Designing a minibinder against an Anaerolineae SRPBCC family protein

A phenylalanine near the start of a helix was the landmark of this site on the target, an SRPBCC family protein from Anaerolineae. Leucines and an alanine continued the greasy surface along that helix, with a methionine and an arginine nearby.

The target sequence: MPVTHESIDIACTPEAAFAFTADPKTQVEINPSVREIRDLNGEQPKVGDQWTVVLDFMGREIISTYTLVESHAPSRLVYTHTSNSADIRIVWSFEPAIVGTRVRYYSNGQPKGFFTTLALNLVKGNFDNNVHKSLSAMKAQLES

The starting binder, 70 residues long: MLEEIFERAQSMYERARDPEEDIRLFMYAMAILERYKGDPDSEEDRRAYEDIVWIFFQLATRLDEAEEDQ

In silico complex, binder last:
Amino acid sequence: MPVTHESIDIACTPEAAFAFTADPKTQVEINPSVREIRDLNGEQPKVGDQWTVVLDFMGREIISTYTLVESHAPSRLVYTHTSNSADIRIVWSFEPAIVGTRVRYYSNGQPKGFFTTLALNLVKGNFDNNVHKSLSAMKAQLES
Amino acid sequence: MLEEIFERAQSMYERARDPEEDIRLFMYAMAILERYKGDPDSEEDRRAYEDIVWIFFQLATRLDEAEEDQ
Repeated sequence: MPVTHESIDIACTPEAAFAFTADPKTQVEINPSVREIRDLNGEQPKVGDQWTVVLDFMGREIISTYTLVESHAPSRLVYTHTSNSADIRIVWSFEPAIVGTRVRYYSNGQPKGFFTTLALNLVKGNFDNNVHKSLSAMKAQLES
Repeated sequence: MLEEIFERAQSMYERARDPEEDIRLFMYAMAILERYKGDPDSEEDRRAYEDIVWIFFQLATRLDEAEEDQ
């Protein structure tokens, strides 16, 4: 099972980091894997809401359905998303740190079968790198 | 050149008729991706690598669907 666990310390409040992450529009700006957000009614999502995220994978579009599962300001956000290849759970946590806030990203993939598991494990490094880039871009924006 | 490899893989993927052919192509694609991951020599090779990853992912999905039917 592919698992991603990345963190970064950002010189901002947990409330600012939470608000930034909870806004789907910022994902289009900072996440190289996100091309477009659809079916989001221009409002902040509520727990149970679903919307469409168009992901970039190796130059191709993947259509996925995101669900907001938990939102506990300012400390925790949980999403799930579903595609043809896997169901993925994403957990964001925001903890006070010496310099401000420690932002943690955890994801766990539930591949749809044996061969999909092998394929995801082979490309895991690419996913981890994109998460790292997203955290760095988040830091740059929040500290600017 | 990875572009030629991609064109062959795409053709085999579109023409494949049974799981044994799909498994062979899956293993072929995996070997190519392991050999070239992390350092394509050119932009053309990088694009071909990405296209092969895409075929590999589609094969994985198709193979898992076939196993469920067993």

All the structures here were predicted, and every verdict on binding was computed from their interfaces rather than measured.

At the start, binder Phe26, Ala60 and Leu63 gathered around that landmark, target Phe115, while binder Asp64 hydrogen bonded to the backbone there. Binder Leu33, Phe56 and Phe57 met the same target helix farther along, and binder Glu50, Asp51, Val53 and Trp54 faced the stretch around target Met58 and Arg60. Each step made replacements in the best design so far, called the baseline.

1. Binder Trp54 to Asn removed a large ring from the third helix, where it had rested against target Phe57, Arg60 and Ile62. The replacement was predicted to improve binding and entered the baseline. Asn54 only grazed target Arg60, which lost its salt bridge to binder Asp51 but gained contact with binder Phe57. Binder Tyr49 reached target Met58, while packing against target Phe57 fell away. Losing the bulky ring may have let the helix settle differently.

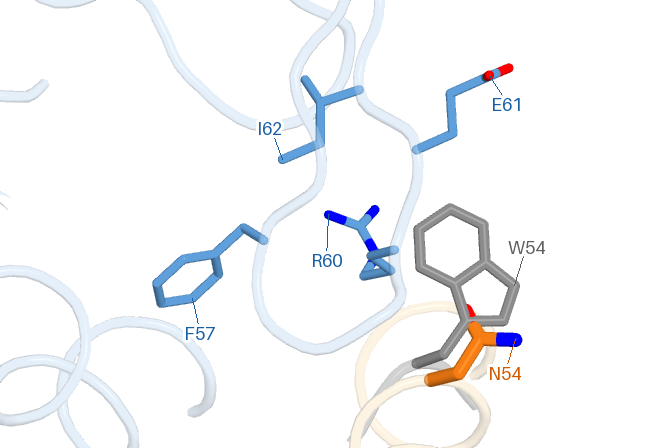
Binder Trp54 to Asn, with the old side chain in gray, the new one in orange, and target Phe57, Arg60, Glu61 and Ile62 in blue. Here and below, any dashes link polar atoms that lie close in one sampled model; some don't hold up in repeat predictions, and the text doesn't count them.

2. In the binder's second helix, Ile23 to Glu put a charge on a position that brushed target Phe115. Predicted affinity was about the same, and the baseline stood. Glu23 lay against the ring, perhaps using the carbon portion of its side chain while leaving the charge in water.

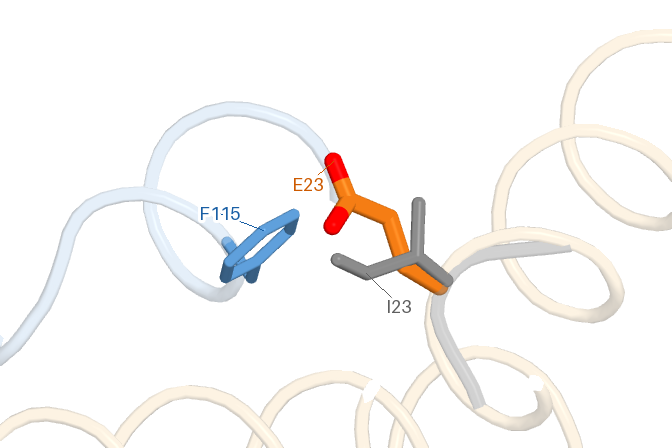
Binder Ile23 to Glu beside target Phe115.

3. This step combined binder Phe26 to Trp, Lys37 to Val and Phe57 to His. Phe26 had touched target Phe115 and Leu118, Phe57 had met target Arg60, Ala119, Leu120 and Val123, and Lys37, in a loop, had no steady partner. The modelled interface deteriorated severely, leaving no reliable pose. Crowding at position 26 or a more polar ring at 57 could have been responsible.

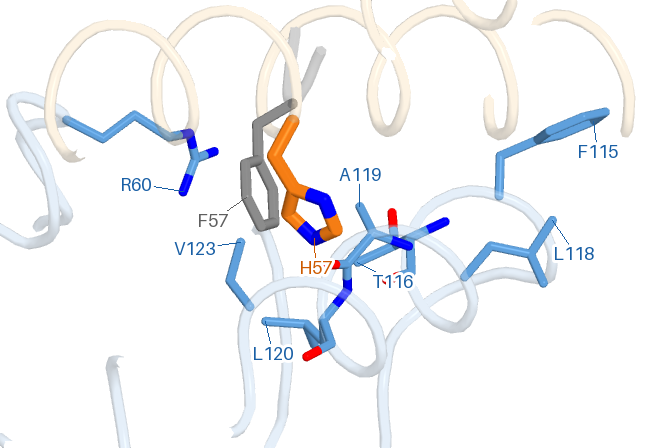
Binder Phe57 to His, overlaid on the earlier design's pose, near target Arg60, Ala119, Leu120 and Val123.

4. The binder's third helix received Asn54 to Ser, Thr61 to Glu and Arg62 to Tyr. Asn54 had lightly touched target Arg60, Thr61 had skimmed target Thr116, and Arg62 had made no lasting contact. By the model, this variant was far less likely to bind, and it could not be placed with confidence. The sparse original contacts did not explain so large a loss or point to any one replacement.

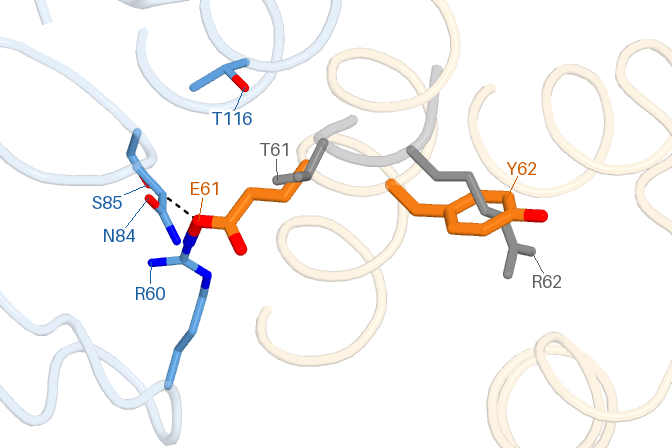
Binder Thr61 to Glu and Arg62 to Tyr, with target Arg60, Asn84, Ser85 and Thr116.

5. Binder Phe26 to Ser, Phe56 to Trp and Leu63 to Phe all faced the target helix. Phe26 had covered target Phe115 and Leu118, Phe56 had lain on target Ala119 and Leu122, and Leu63 had flanked target Phe115. The modelled interaction became much weaker, with no dependable arrangement of the chains. Stripping one ring away while enlarging two other side chains plausibly spoiled the match between the hydrophobic surfaces.

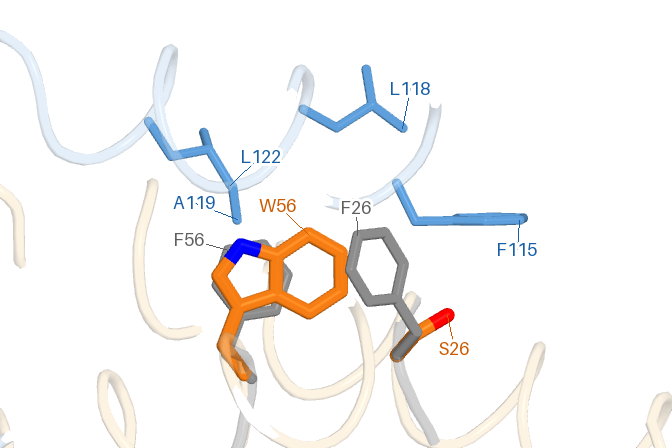
Binder Phe56 to Trp and Phe26 to Ser, with target Phe115, Leu118, Ala119 and Leu122.

6. Next came binder Met30 to Ile, Leu33 to Met and Asn54 to Gln. Leu33 had leaned on target Leu122, which Met30 just reached, and Asn54 had grazed target Arg60. Predicted affinity fell steeply, and no trustworthy pose emerged. Each replacement kept its chemical class, so side-chain length or branching may have mattered, although the contacts did not reveal where.

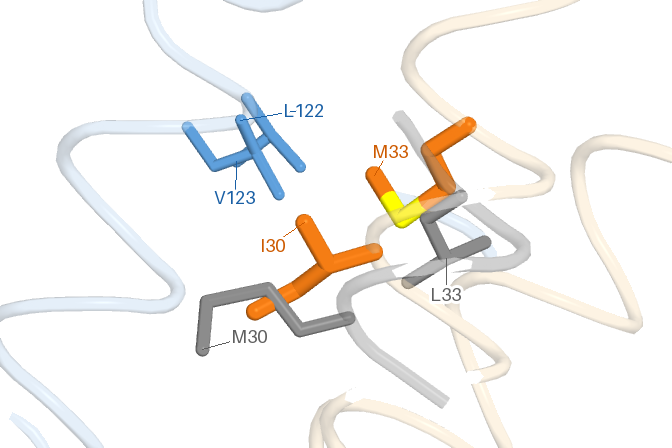
Binder Leu33 to Met and Met30 to Ile, near target Leu122 and Val123.

7. Binder Asn54 to Asp, Phe57 to Glu and Glu67 to Ile redistributed charge along the third helix. Phe57 had sat among target Arg60, Ala119, Leu120 and Val123, while Asn54 and Glu67 had brushed target Arg60 and Phe115, respectively. The set was predicted to impair binding greatly, and the binder's position became uncertain. A likely cost was putting a carboxylate, which prefers water, against a mostly nonpolar patch.

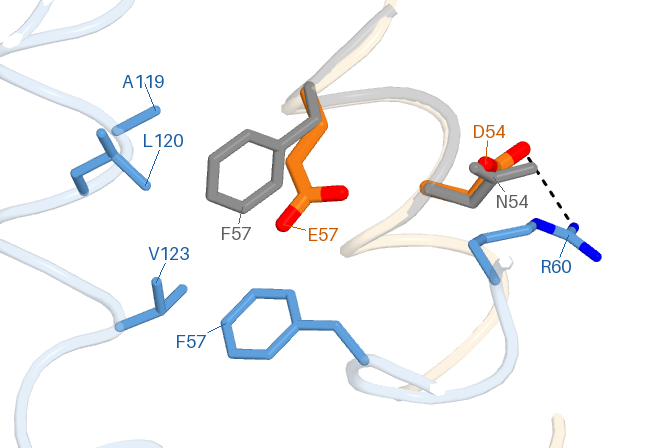
Binder Phe57 to Glu and Asn54 to Asp, with target Phe57, Arg60, Ala119, Leu120 and Val123.

8. A single replacement, binder Ala60 to Leu, enlarged a third-helix side chain that touched target Phe115. The modelled interface deteriorated sharply, with no convincing pose left. Alanine's methyl group probably fitted where the two helices approached closely, leaving too little room for leucine, however well its greasiness suited the surroundings.

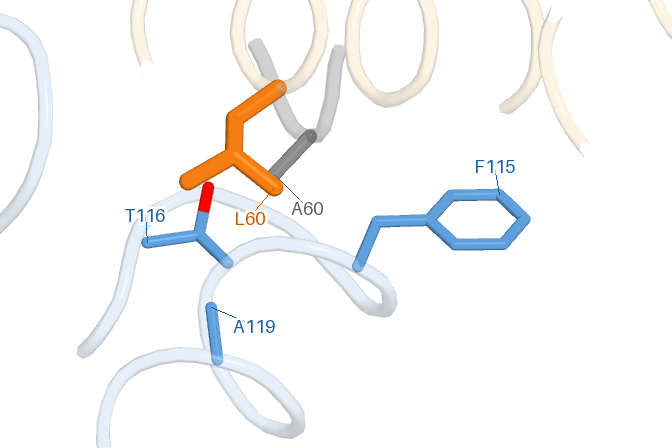
Binder Ala60 to Leu, with target Phe115, Thr116 and Ala119.

9. Binder Met27 to Tyr, in the second helix, accompanied Gln58 to Asp and Thr61 to Glu in the third. Neither Met27 nor Gln58 had a steady contact, and Thr61 had only skimmed target Thr116. The modelled interaction grew stronger, and all three joined the baseline. Tyr27 lay against target Leu118, both acids formed salt bridges with target Arg60, and Glu61 hydrogen bonded to target Ser85. Elsewhere, binder Met30 settled on target Leu122, binder Lys37 bonded to that leucine's backbone, and binder Asn54 made a backbone hydrogen bond with target Arg60. Charge pairing and wider packing may both have helped. Thr61 to Glu had also been in step 4, so its effect could not be read from that combination alone.

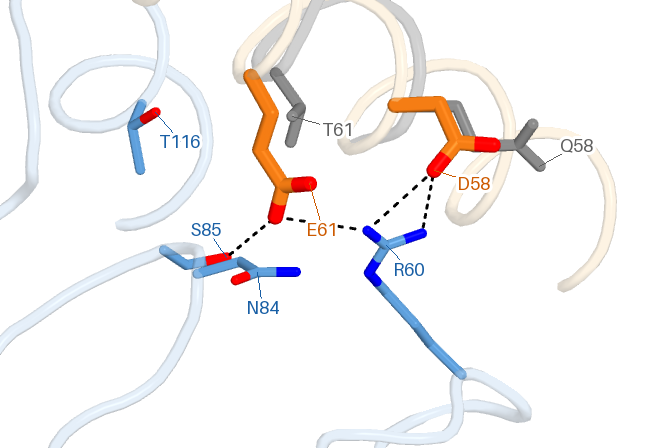
Binder Thr61 to Glu and Gln58 to Asp, with target Arg60, Asn84, Ser85 and Thr116.

10. Binder Ala9 to Ile changed a first-helix position with no steady target contact, and Leu63 to Ala shortened a side chain resting on target Phe115. Predicted affinity was higher, so the pair was carried forward. Ala63 still touched the ring, and Ile9 stayed off the interface. Binder Val53 lost contact with target Met58, and binder Glu61 lost its bond to target Ser85. The contacts left the gain unexplained, though more room for the ring or better packing within the binder was possible.

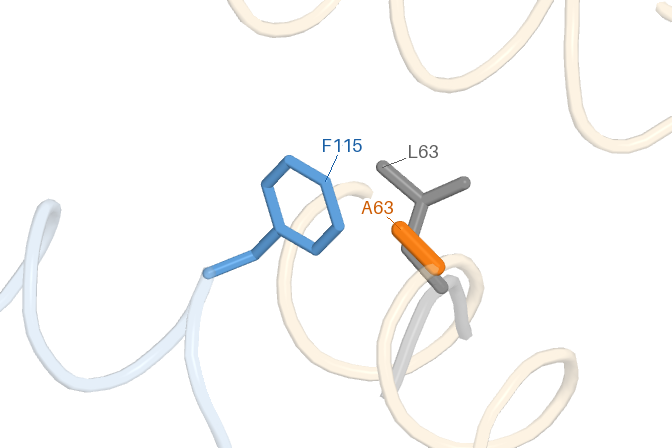
Binder Leu63 to Ala beside target Phe115.

11. Three binder aromatics changed through Tyr27 to Arg, Phe56 to Val and Phe57 to Tyr. Tyr27 had by now covered target Phe115 and Leu118, Phe56 target Ala119 and Leu122, and Phe57 target Arg60, Ala119, Leu120 and Val123. The model made this design much less likely to bind. Arg27 and Val56 kept only glancing contacts, Tyr57 missed target Val123, and binder Asn54 lost a hydrogen bond to target Arg60. Thinner coverage of the target helix was the probable cause, even though binder Met30 reached target Leu118.

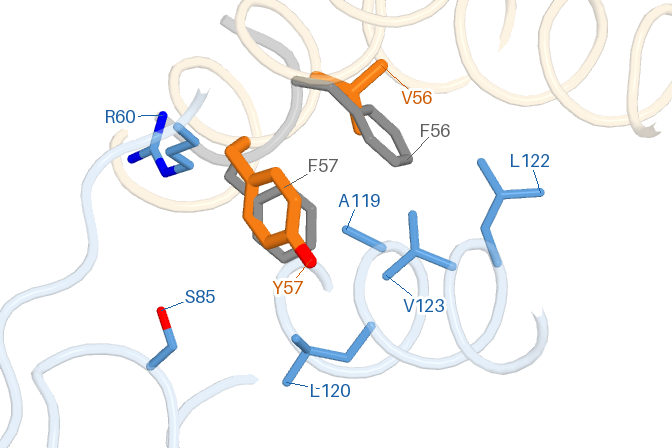
Binder Phe57 to Tyr and Phe56 to Val, with target Arg60, Ala119, Leu120, Leu122 and Val123.

12. Binder Ile23 to Glu returned alongside Glu50 to Asn. In this baseline, Ile23 rested on target Phe115, and Glu50, in the third helix, on target Met58. The modelled interaction was essentially unchanged, and neither replacement was kept. Both new residues retained those partners, and binder Val53 regained target Met58, suggesting that these positions tolerated some variety.

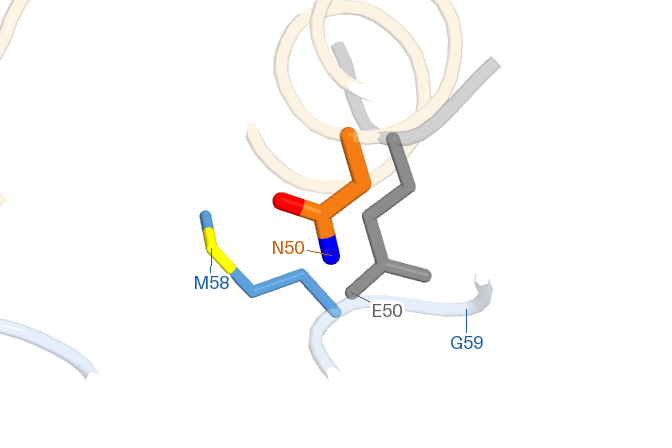
Binder Glu50 to Asn, with target Met58 and Gly59.

13. Binder Glu50 to Asn was then made alone, removing a negative charge beside target Met58. Predicted affinity held level, as did the baseline. Asn50 still lay against the methionine, a contact that apparently needed neither the charge nor the length of glutamate.

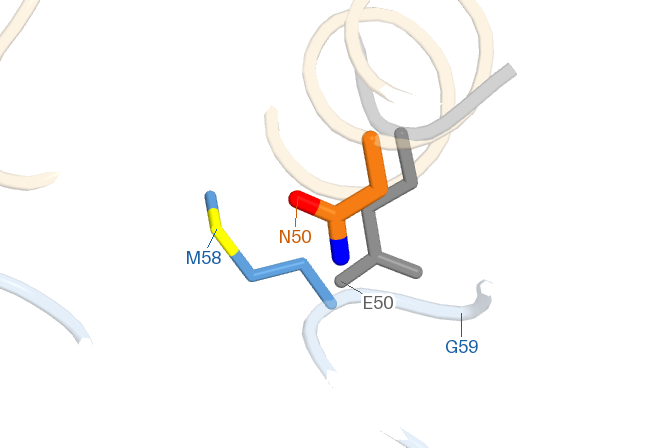
Target Met58 and Gly59 beside the binder's Glu50 to Asn replacement.

14. Binder Ile23 to Glu and Glu50 to Asn, facing target Phe115 and Met58, were joined by Lys37 to Arg, where the lysine had bonded to the backbone of target Leu122. The modelled interface was about as good as before, and the baseline remained. Arg37 preserved the bond, presumably because either basic side chain could donate it. The other two kept their partners, and added packing of binder Val53 on target Met58 and binder Asn54 on target Arg60 brought no evident benefit.

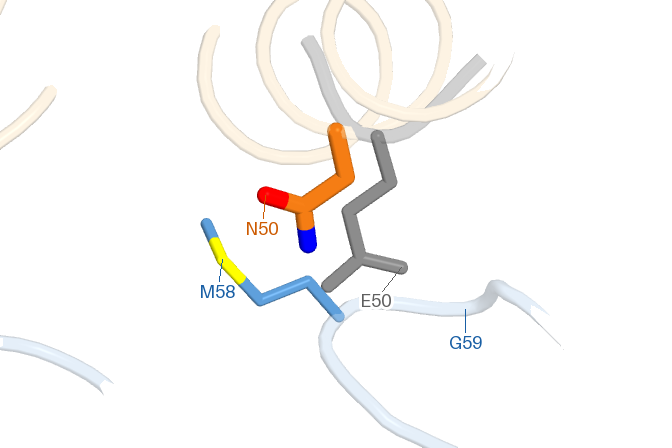
Binder Glu50 to Asn, seen next to target Met58 and Gly59.

15. Binder Glu50 to Trp, Phe56 to Leu and Phe57 to Asp reshaped the third helix. Glu50 had touched target Met58, and the two rings had together covered target Arg60, Ala119, Leu120, Leu122 and Val123. These replacements were predicted to impair binding severely, and the model found no secure placement. As in step 7, an acid at position 57 was a reasonable suspect, but again it had company.

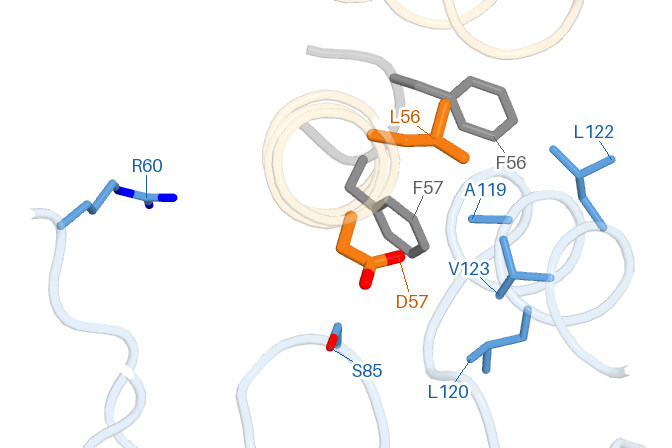
Binder Phe57 to Asp and Phe56 to Leu, with target Arg60, Ala119, Leu120, Leu122 and Val123.

16. This step made binder Phe57 to His, Glu61 to Arg and Asp64 to Asn. Phe57 had spanned target Arg60 and the hydrophobic helix, and Glu61 had paired with that arginine. Asp64 had hydrogen bonded to the backbone of target Phe114, Phe115 and Thr116, and to the threonine's side chain. Predicted affinity was far lower. His57 lost target Leu120 and Val123, Arg61 had no steady partner, and binder Asn54 lost its hydrogen bonds to target Arg60. Asn64 still bonded to target Thr116, but its backbone partners were now target Lys112 and Phe115. Reduced packing, charge repulsion and altered hydrogen bonding could each have contributed.

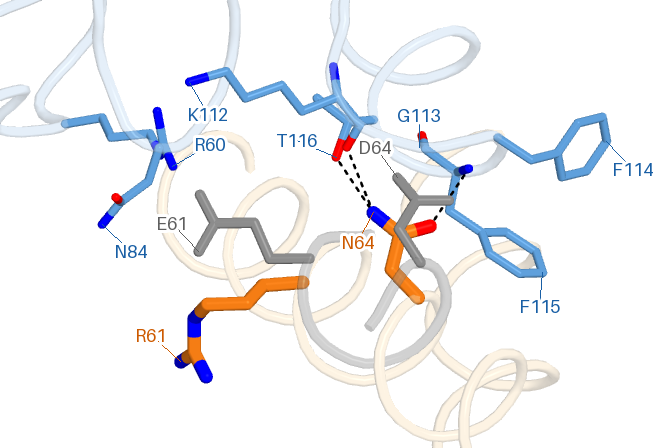
Binder Asp64 to Asn and Glu61 to Arg, with target Arg60, Asn84 and Lys112 through Thr116.

17. Binder Ala60 to Met, Glu61 to Leu and Asp64 to Leu made the third helix greasier. Ala60 had abutted target Phe115, Glu61 had paired with target Arg60, and Asp64 had bonded to the start of the target helix. The modelled interaction weakened drastically, leaving no credible pose. Leucine side chains could supply neither salt bridges nor hydrogen bonds, and methionine probably crowded position 60, as leucine seemed to in step 8.

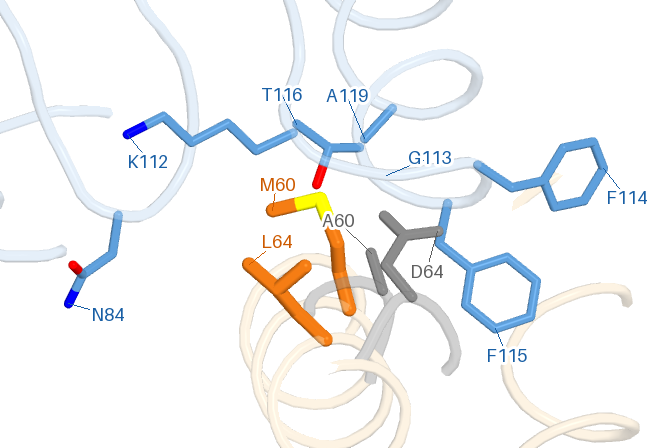
Binder Asp64 to Leu and Ala60 to Met, with target Lys112 through Thr116 and Ala119.

18. Binder Leu33 to Glu, Lys37 to Arg and Asp64 to Gly came together. Leu33 and Lys37 had contacted target Leu122, and Asp64 had held the backbone around target Phe115. By the model, binding became far less likely. Glu33 stayed on the leucine, Arg37 brushed target Gly125 and Asn126, and Gly64 made no lasting contact. The binder shifted, with its Ile23, Phe26 and Tyr27 leaving target Phe115, its Arg17 arriving there, and its Asp22 and Phe26 meeting target Phe114. Since Arg37 had been tolerated in step 14, the missing aspartate or the new charge at 33 seemed the likelier cause.

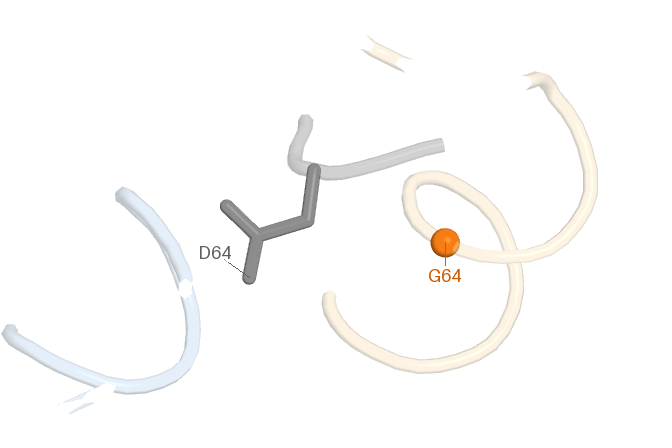
Binder Asp64 to Gly, with the earlier binder superimposed on the variant's pose.

19. Binder Ile23 to Leu, Tyr27 to Arg and Asp64 to Asn altered three neighbors of target Phe115. Tyr27 had also covered target Leu118, and Asp64 had bonded to the target helix's first turn. The modelled interface deteriorated greatly. Leu23 kept its contact, Arg27 had no steady one, and Asn64 repeated the bonding pattern of step 16. The lost ring, the neutralized aspartate or both probably accounted for the drop.

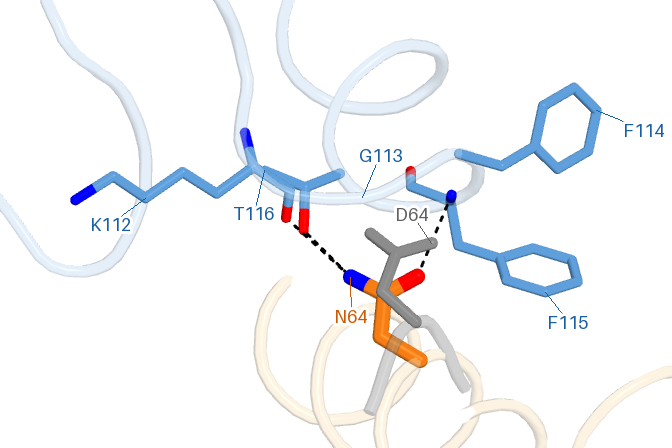
Binder Asp64 to Asn, with target Lys112, Gly113, Phe114, Phe115 and Thr116.

The best design overall was the baseline from step 10, predicted to bind far better than the starting binder. It carried Ala9 to Ile, Met27 to Tyr, Trp54 to Asn, Gln58 to Asp, Thr61 to Glu and Leu63 to Ala, and its interface was modelled with confidence.

Its sequence: MLEEIFERIQSMYERARDPEEDIRLFYYAMAILERYKGDPDSEEDRRAYEDIVNIFFDLAERADEAEEDQ

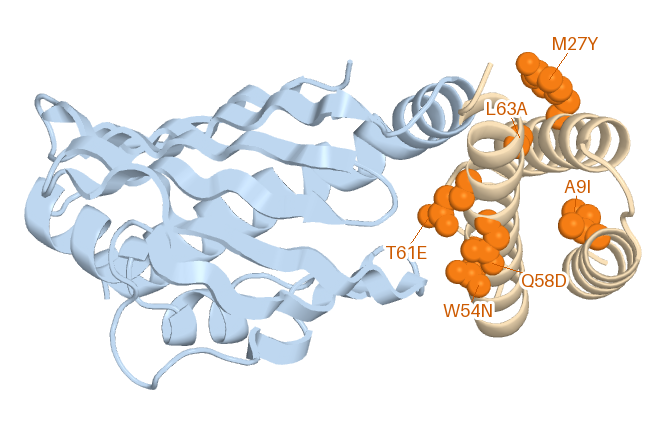
The whole final complex, with the target in pale blue, the binder in pale orange and side chains that differ from the start as orange spheres.

The predictions favored broad hydrophobic coverage of the target helix. Binder Phe26 and Tyr27 covered target Phe115 and Leu118, binder Met30, Leu33 and Phe56 gathered at target Leu122, and binder Phe57 spanned target Arg60, Ala119, Leu120 and Val123. Every variant that replaced one of those aromatics had much lower predicted affinity, although each carried other changes too.

They also favored acids in two places: binder Asp58 and Glu61 beside target Arg60, and binder Asp64 at the start of the target helix, where a carboxylate can cap exposed backbone amides. That evidence likewise came from combined replacements. The clearest single lessons concerned size, with alanine strongly preferred to leucine at binder position 60, and asparagine preferred to tryptophan at 54. Alanine sufficed at binder position 63, while 23, 37 and 50 accepted glutamate, arginine and asparagine without predicted gain. By these models, a binder for this site should avoid bulk at position 60, polar substitutes for its aromatic rings, and the loss of the acids that meet the target's arginine and helix start.